Side-chain swaps in a nanobody against a phage tail assembly chaperone

The target is a phage tail assembly chaperone from Pyramidobacter.

Target sequence: MADEGTDVKALRDKPVLYPELEYVWNAFATLSGCRQFSIVGAGAIPVSEVLAYCDLMKIGDVEERSDILYLIQAMDNVFLSEINKTKSKTKAK

Starting nanobody, numbered sequentially along the chain: QVQLQESGGGLVQPGGSLRLSCAASGSTRNAIGDGWYRQPPGKQREWVATILGLRRTNYADSVKGRFAISRDNAKNTVYLQMNDLKPEDTAVYYCNAQGLDSESWGQGTQVTVSS

In silico complex, binder last:
Amino acid sequence: MADEGTDVKALRDKPVLYPELEYVWNAFATLSGCRQFSIVGAGAIPVSEVLAYCDLMKIGDVEERSDILYLIQAMDNVFLSEINKTKSKTKAK
Amino acid sequence: QVQLQESGGGLVQPGGSLRLSCAASGSTRNAIGDGWYRQPPGKQREWVATILGLRRTNYADSVKGRFAISRDNAKNTVYLQMNDLKPEDTAVYYCNAQGLDSESWGQGTQVTVSS
Repeated sequence: MADEGTDVKALRDKPVLYPELEYVWNAFATLSGCRQFSIVGAGAIPVSEVLAYCDLMKIGDVEERSDILYLIQAMDNVFLSEINKTKSKTKAK
Repeated sequence: QVQLQESGGGLVQPGGSLRLSCAASGSTRNAIGDGWYRQPPGKQREWVATILGLRRTNYADSVKGRFAISRDNAKNTVYLQMNDLKPEDTAVYYCNAQGLDSESWGQGTQVTVSS
């Protein structure tokens, strides 16, 4: 049975610690489908995709858009750290 | 892990102001919610303020209107601006970084409000 560790478990269980951030969690889940994957690992969610998502959801306030980007990148950093951690131990060229 | 270092504490007269800083180093902060807590002499640690993301702030009733928490993402630092300080604000102030997969605390900085 695979041992995924604490970081992977935290992402798997989708935290609901802050209900006021639920719309950001939903955006992160949607945008995760837009990232590029390669043989060497998962890529970051592009900033351009976050901006497009904000346009689609009619979020136009610059300060709110900046806040969403910050939160998405914080979530994405955790995701990328866990997904790519195992692959960085594998010799990839 | 994120390492947190508070600074900016000291001795101040009632009605004065201080700005506490909480600088993060080591790994990426990845904090969703950052906060300030304080432990008055002989009392339990108590919550003071929280910032979610860049600008969603909440405060304990005892400091509302006098304290302001903020974040400078470029400097990886969270601040607590404390105005109109009162003797009951005397405490060791701790910063906290709450990420998705971790929680980090600083070592604390002393704030003393006395005549």

Every structure and binding change described here is a computer prediction, with no measurement behind it.

Round 1. What does R55E+L100I+D101E do to the starting nanobody, our first reference? Prediction: The variant is far inferior by the score. In the reference, binder R55 in CDR2 forms salt bridges with target D61 and E63, while L100 and D101 in CDR3 lie against target V78. The variant cannot be placed reliably. Glutamate at 55 may be repelled by that acidic patch, but no swap is tested alone.

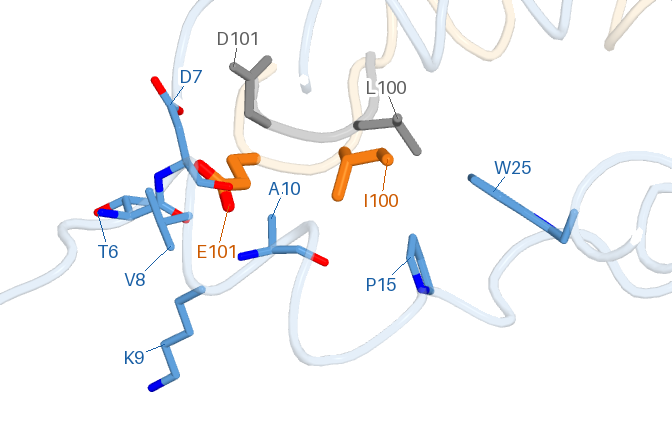
L100I and D101E overlaid on the reference pose near target V8, P15 and W25, with old side chains gray, new ones orange and target residues blue. Each close-up shows one of several predicted models, with close polar atoms joined by dashes; the text follows the consensus of the predictions, so the two can differ.

Round 2. How does L52P+R55Y+D101S compare? Prediction: Computed binding is essentially unchanged, so the reference stays. In a shifted pose, binder residue 52 in CDR2 trades target Y18 and E20 for L21. Y55 gives up the salt bridges but lies along target E63, S66 and D67, and S101 finds no lasting partner. Gains and losses may cancel.

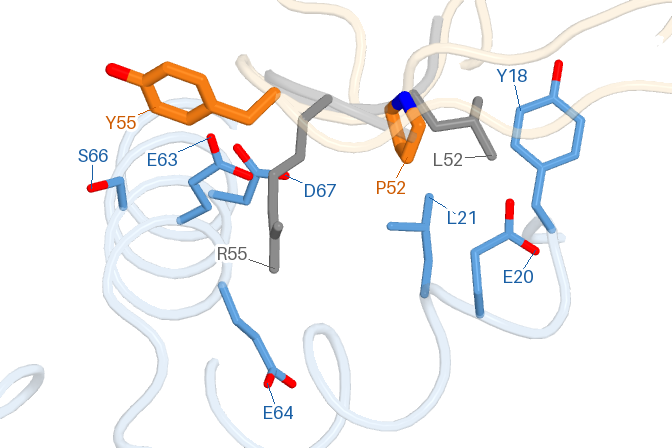
R55Y and L52P with target Y18, E20, L21, E63 and D67.

Round 3. What about R55I alone? Prediction: The modelled effect is positive, and this becomes the reference. Arginine's salt bridges to target D61 and E63 give way to isoleucine resting against target D67. Exposed salt bridges often earn little because the charges must shed water to pair, which may be why a compact nonpolar side chain does better here.

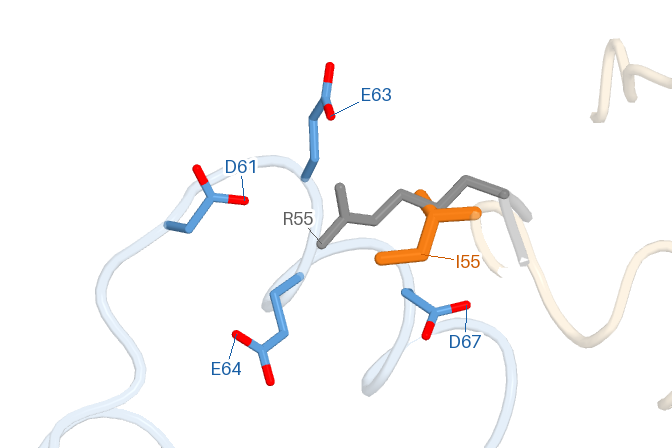
R55I with target D61, E63, E64 and D67.

Round 4. What follows from G53P+L100K? Prediction: Expected binding is much weaker, and no dependable pose emerges. Binder G53 in CDR2 grazes target D67, Y70 and L71, while L100 sits among target W25, M75 and V78. Proline could distort the loop, and lysine would bring charge to a greasy patch. Either might be responsible.

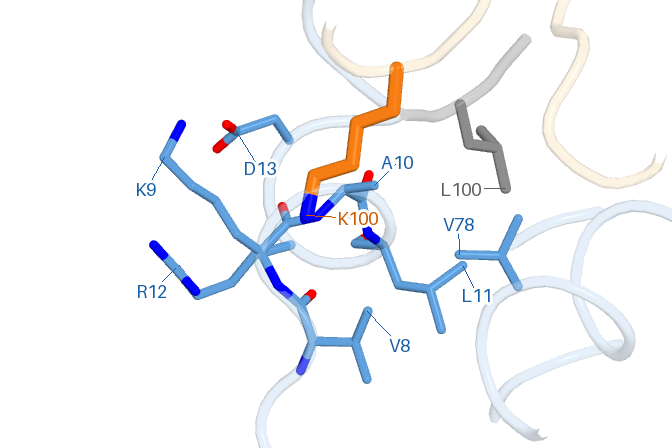
L100K overlaid on the reference pose near target K9, R12 and V78.

Round 5. How does L52F fare by itself? Prediction: By the score, it is far inferior. Leucine contacts target Y18 and E20, whereas phenylalanine meets target L17 in a shifted pose. Binder I32 also loses target Y18, and binder R56 loses target L21. In this reference, the larger ring seems to unsettle the surrounding contacts.

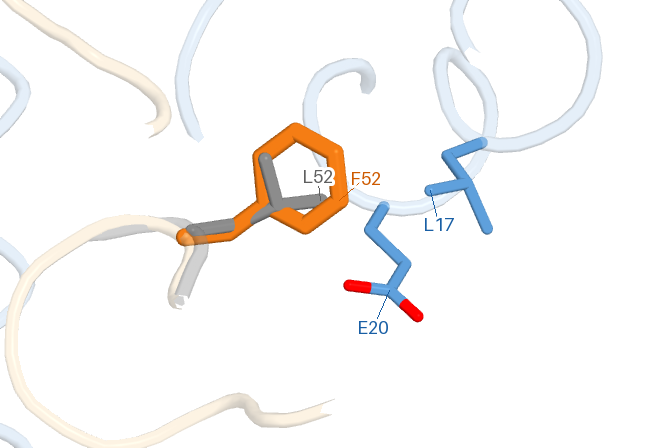
L52F with target L17 and E20, the old binder overlaid on the new pose.

Round 6. What happens with L54F in CDR2? Prediction: The computed effect is strongly negative. Leucine lies across target S66, D67 and Y70. Phenylalanine keeps the backbone hydrogen bond to D67 but stops packing against it, while binder L52 picks up target L21. These modest changes hardly explain so large a drop, though a flat ring may fit this helix less well.

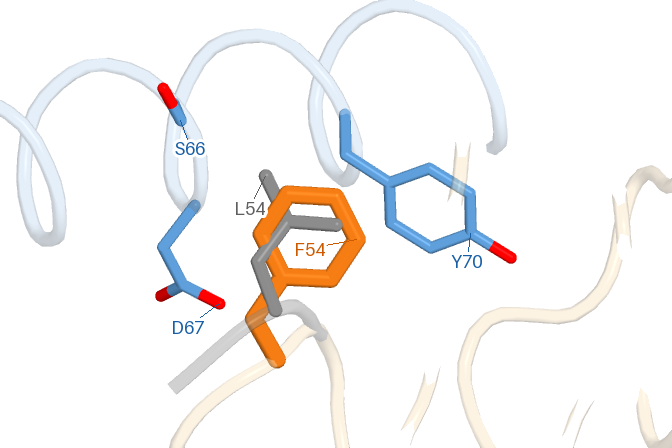
L54F with target S66, D67 and Y70.

Round 7. Where does G99A+D101N take the design? Prediction: Modelled binding is stronger, and both CDR3 swaps are carried forward. Binder D101 holds a negative charge near target E82; neutral asparagine hydrogen-bonds to it instead and still touches target V78. A99 brushes V78, where glycine had no steady contact. Elsewhere, binder I32, L52 and L100 gain target M75, L21 and P15 respectively, while binder R56 loses L21. Relief of repulsion is a plausible cause, but neither swap is isolated.

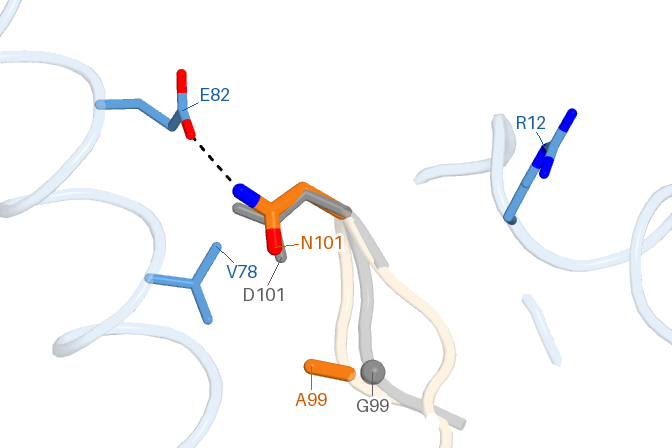
D101N and G99A with target R12, V78 and E82, the old binder overlaid on the new pose.

Round 8. What does L52F+I55R bring? Prediction: The pair is far inferior by the score. F52 touches the same target residues as leucine: Y18, E20 and L21. R55 exchanges packing against target D67 for a salt bridge with target E63. The contacts reveal little cause, but rounds 3 and 5 suggest that both swaps could carry a cost.

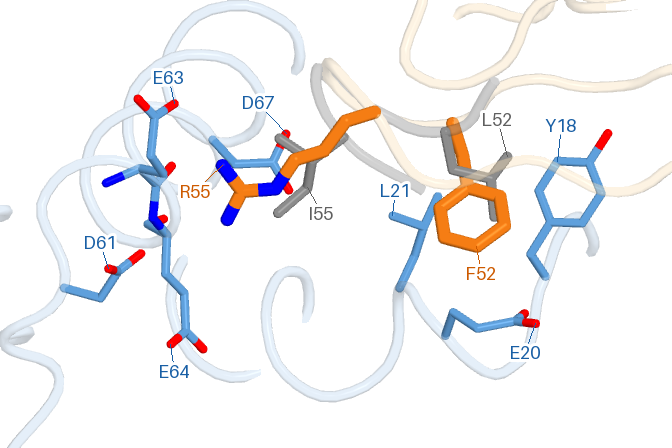
L52F and I55R with target Y18, E20, L21, E63 and D67.

Round 9. How does CDR2 respond to L54Y+R56L? Prediction: Computed binding is far weaker, with no trustworthy pose. In the reference, binder R56 hydrogen-bonds to target Y23 and pairs its charge with target D67. Leucine's side chain can do neither. Tyrosine also puts a ring at 54, beside target Y70, where phenylalanine already fared poorly.

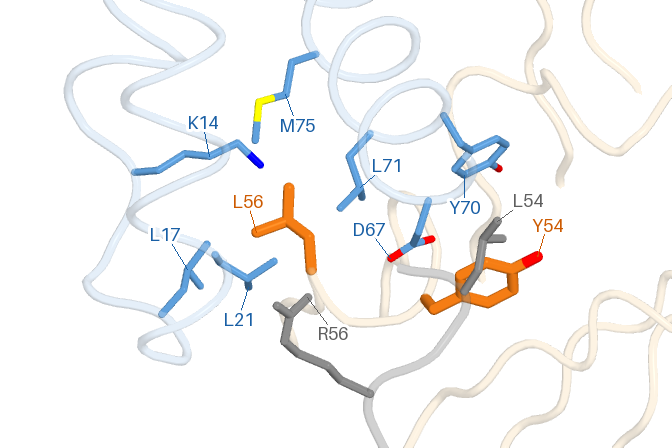
L54Y and R56L with target L21, D67, Y70 and L71.

Round 10. What comes of Q98Y+L100Y+N101F in CDR3? Prediction: The modelled effect is sharply negative. Y98 settles against target L17, which glutamine only skims. Y100 keeps target M75 and V78 but trades P15 and W25 for F28 and F79. F101 loses both target V78 and the hydrogen bond to E82. The added aromatic surface apparently fails to make up for the contacts it displaces.

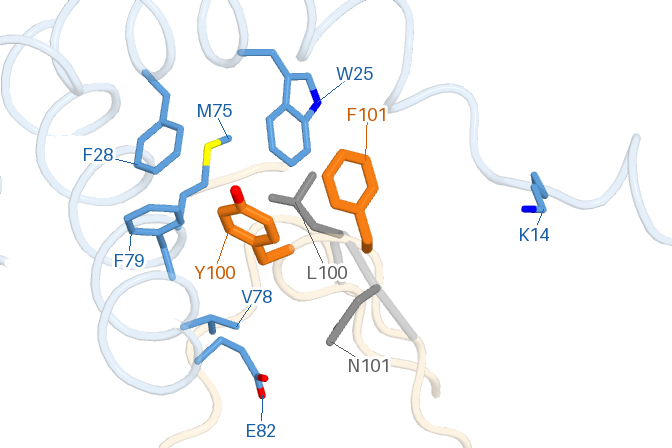
L100Y and N101F with target W25, F28, M75, V78, F79 and E82.

Round 11. And G33S+L54N? Prediction: Much weaker binding is expected. S33 in CDR1 presses on target Y18, which glycine scarcely reaches. N54 keeps target Y70 and the backbone hydrogen bond to D67, but no longer packs against S66 or D67. Losing leucine's nonpolar shape is a likely cost, although serine may contribute.

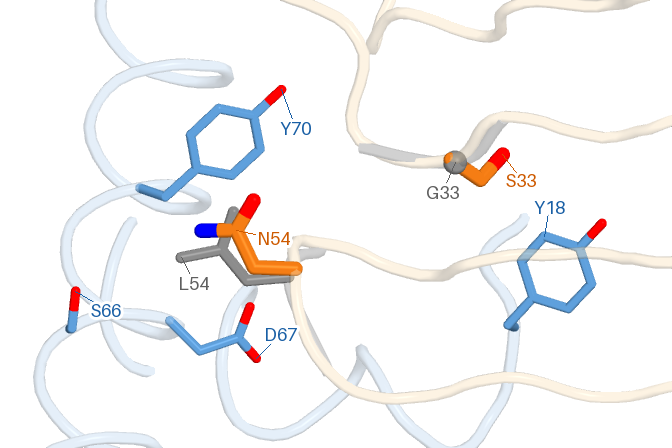
L54N and G33S with target Y18, S66, D67 and Y70.

Round 12. What is the effect of L54Y+R56Y? Prediction: The score marks it as far inferior. Y54 retains the backbone hydrogen bond but loses packing against target S66 and D67. Y56 hydrogen-bonds to target E20, abandoning arginine's links to target Y23 and D67. Because position 54 changes too, arginine's own worth remains uncertain.

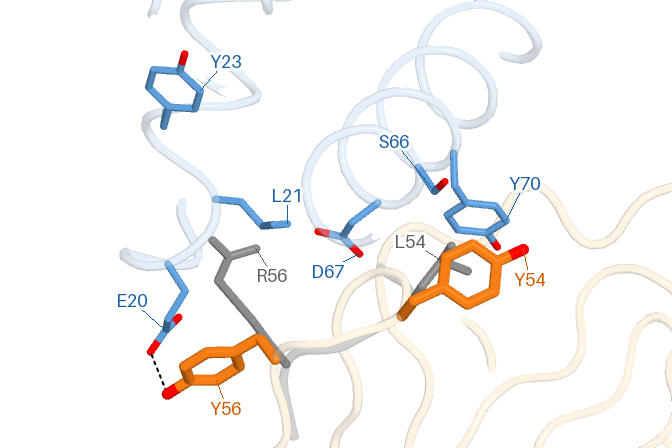
L54Y and R56Y with target E20, Y23, S66, D67 and Y70.

Round 13. How does A31V+G33A+L52F turn out? Prediction: It is superior by the score and becomes the reference. In CDR1, V31 keeps the backbone hydrogen bond to target Y70, and A33 makes firmer contact with target Y18 than glycine does. F52 retains target Y18, E20 and L21. Binder N58 gains a hydrogen bond to target E20, N30 moves from target N77 to V78, and L54 loses target S66. Given rounds 5 and 8, the CDR1 swaps may accommodate the ring or simply outweigh its cost.

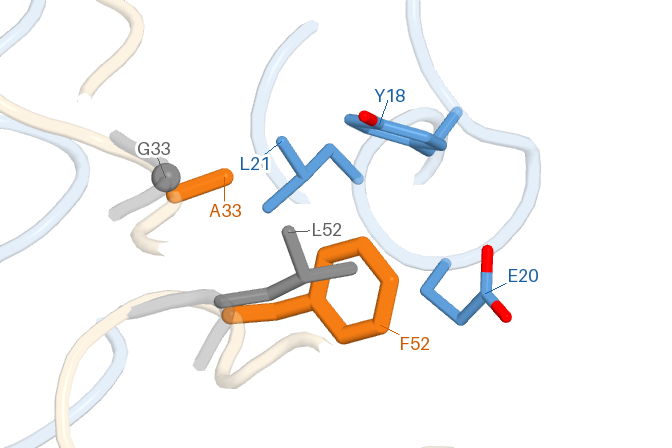
L52F and G33A with target Y18, E20 and L21.

Round 14. What does N30M+F52Y+I55P do? Prediction: The computed effect is heavily negative, and the variant's placement is uncertain. In the reference, binder N30 touches target V78, F52 sits against target Y18, E20 and L21, and I55 meets target D67. A longer side chain, an extra hydroxyl or a constrained backbone could each disturb that fit.

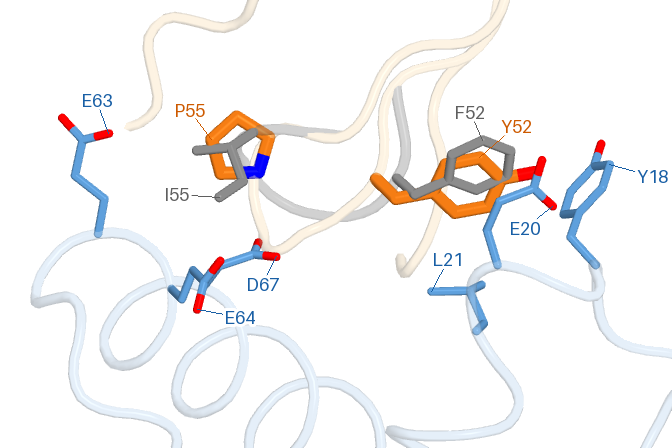
F52Y and I55P overlaid on the reference pose near target Y18, E20, L21 and D67.

Round 15. What about F52D on its own? Prediction: Modelled binding is far weaker, without a reliable pose to inspect. The swap removes the ring lying against target Y18 and L21 and would put a negative charge beside target E20. Lost nonpolar contact and repulsion are both reasonable explanations.

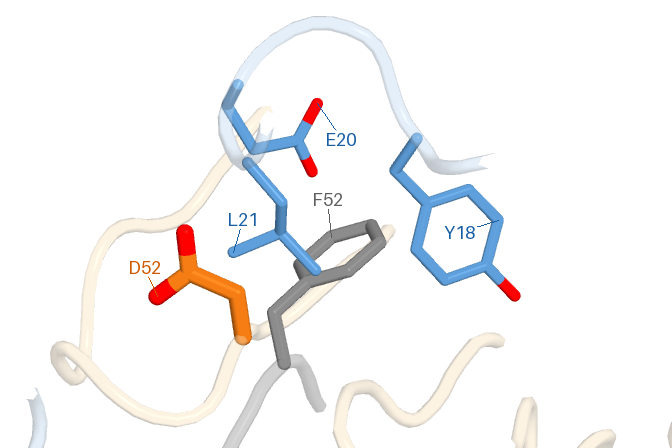
F52D with target Y18, E20 and L21.

Round 16. How does G53D compare? Prediction: This variant is far inferior by the score and finds no convincing placement. Glycine only just reaches target D67, Y70 and L71. Aspartate would add bulk and a like charge near D67, so this light contact may mark a spot with little spare room.

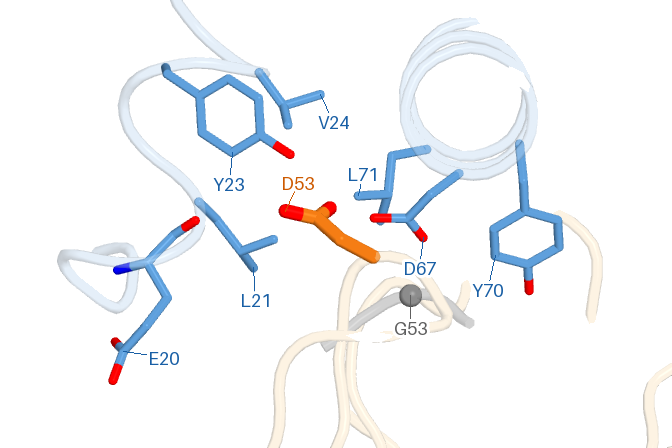
G53D overlaid on the reference pose near target D67, Y70 and L71.

The best design is the reference from round 13. It carries A31V+G33A+L52F+R55I+G99A+D101N, its interface is confidently modelled, and its predicted binding is much stronger than the starting nanobody's.

Final sequence: QVQLQESGGGLVQPGGSLRLSCAASGSTRNVIADGWYRQPPGKQREWVATIFGLIRTNYADSVKGRFAISRDNAKNTVYLQMNDLKPEDTAVYYCNAQALNSESWGQGTQVTVSS

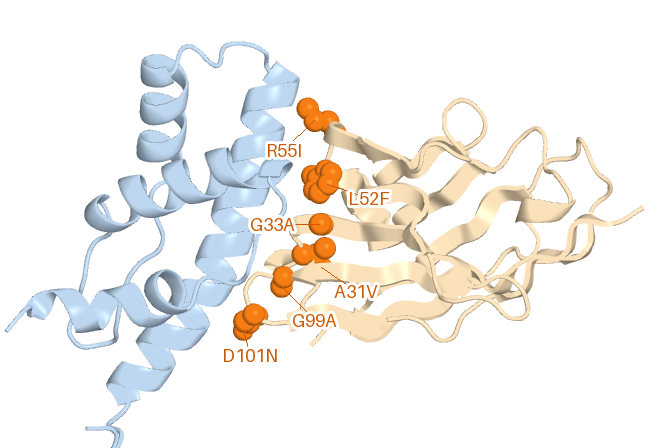
The final complex, with the target pale blue, the binder pale orange and side chains that differ from the start as orange spheres.

The predictions favor well-fitted nonpolar side chains, even beside the target's acidic residues. Binder L54 and I55 cover target D67, with L54 also on Y70. Binder I32 meets target L21, L71 and M75, and L100 occupies the patch of target P15, W25, M75 and V78. Binder position 52 suits leucine, or phenylalanine when V31 and A33 accompany it. Hydrogen bonds complete the final interface, from binder V31 and R71 to target Y70, N58 to target E20, Q98 to target Y18 and R29 to target N77.

They also favor keeping binder G53 and R56 and pairing A99 with neutral N101, although R56 and N101 show only packing contacts in the final model. The clearest things to avoid in the binder are aspartate at 52 or 53 and phenylalanine at 54, and arginine at 55 ranks below isoleucine. Other replacements of L54, R56 or L100 look risky too, though they appear only in combinations.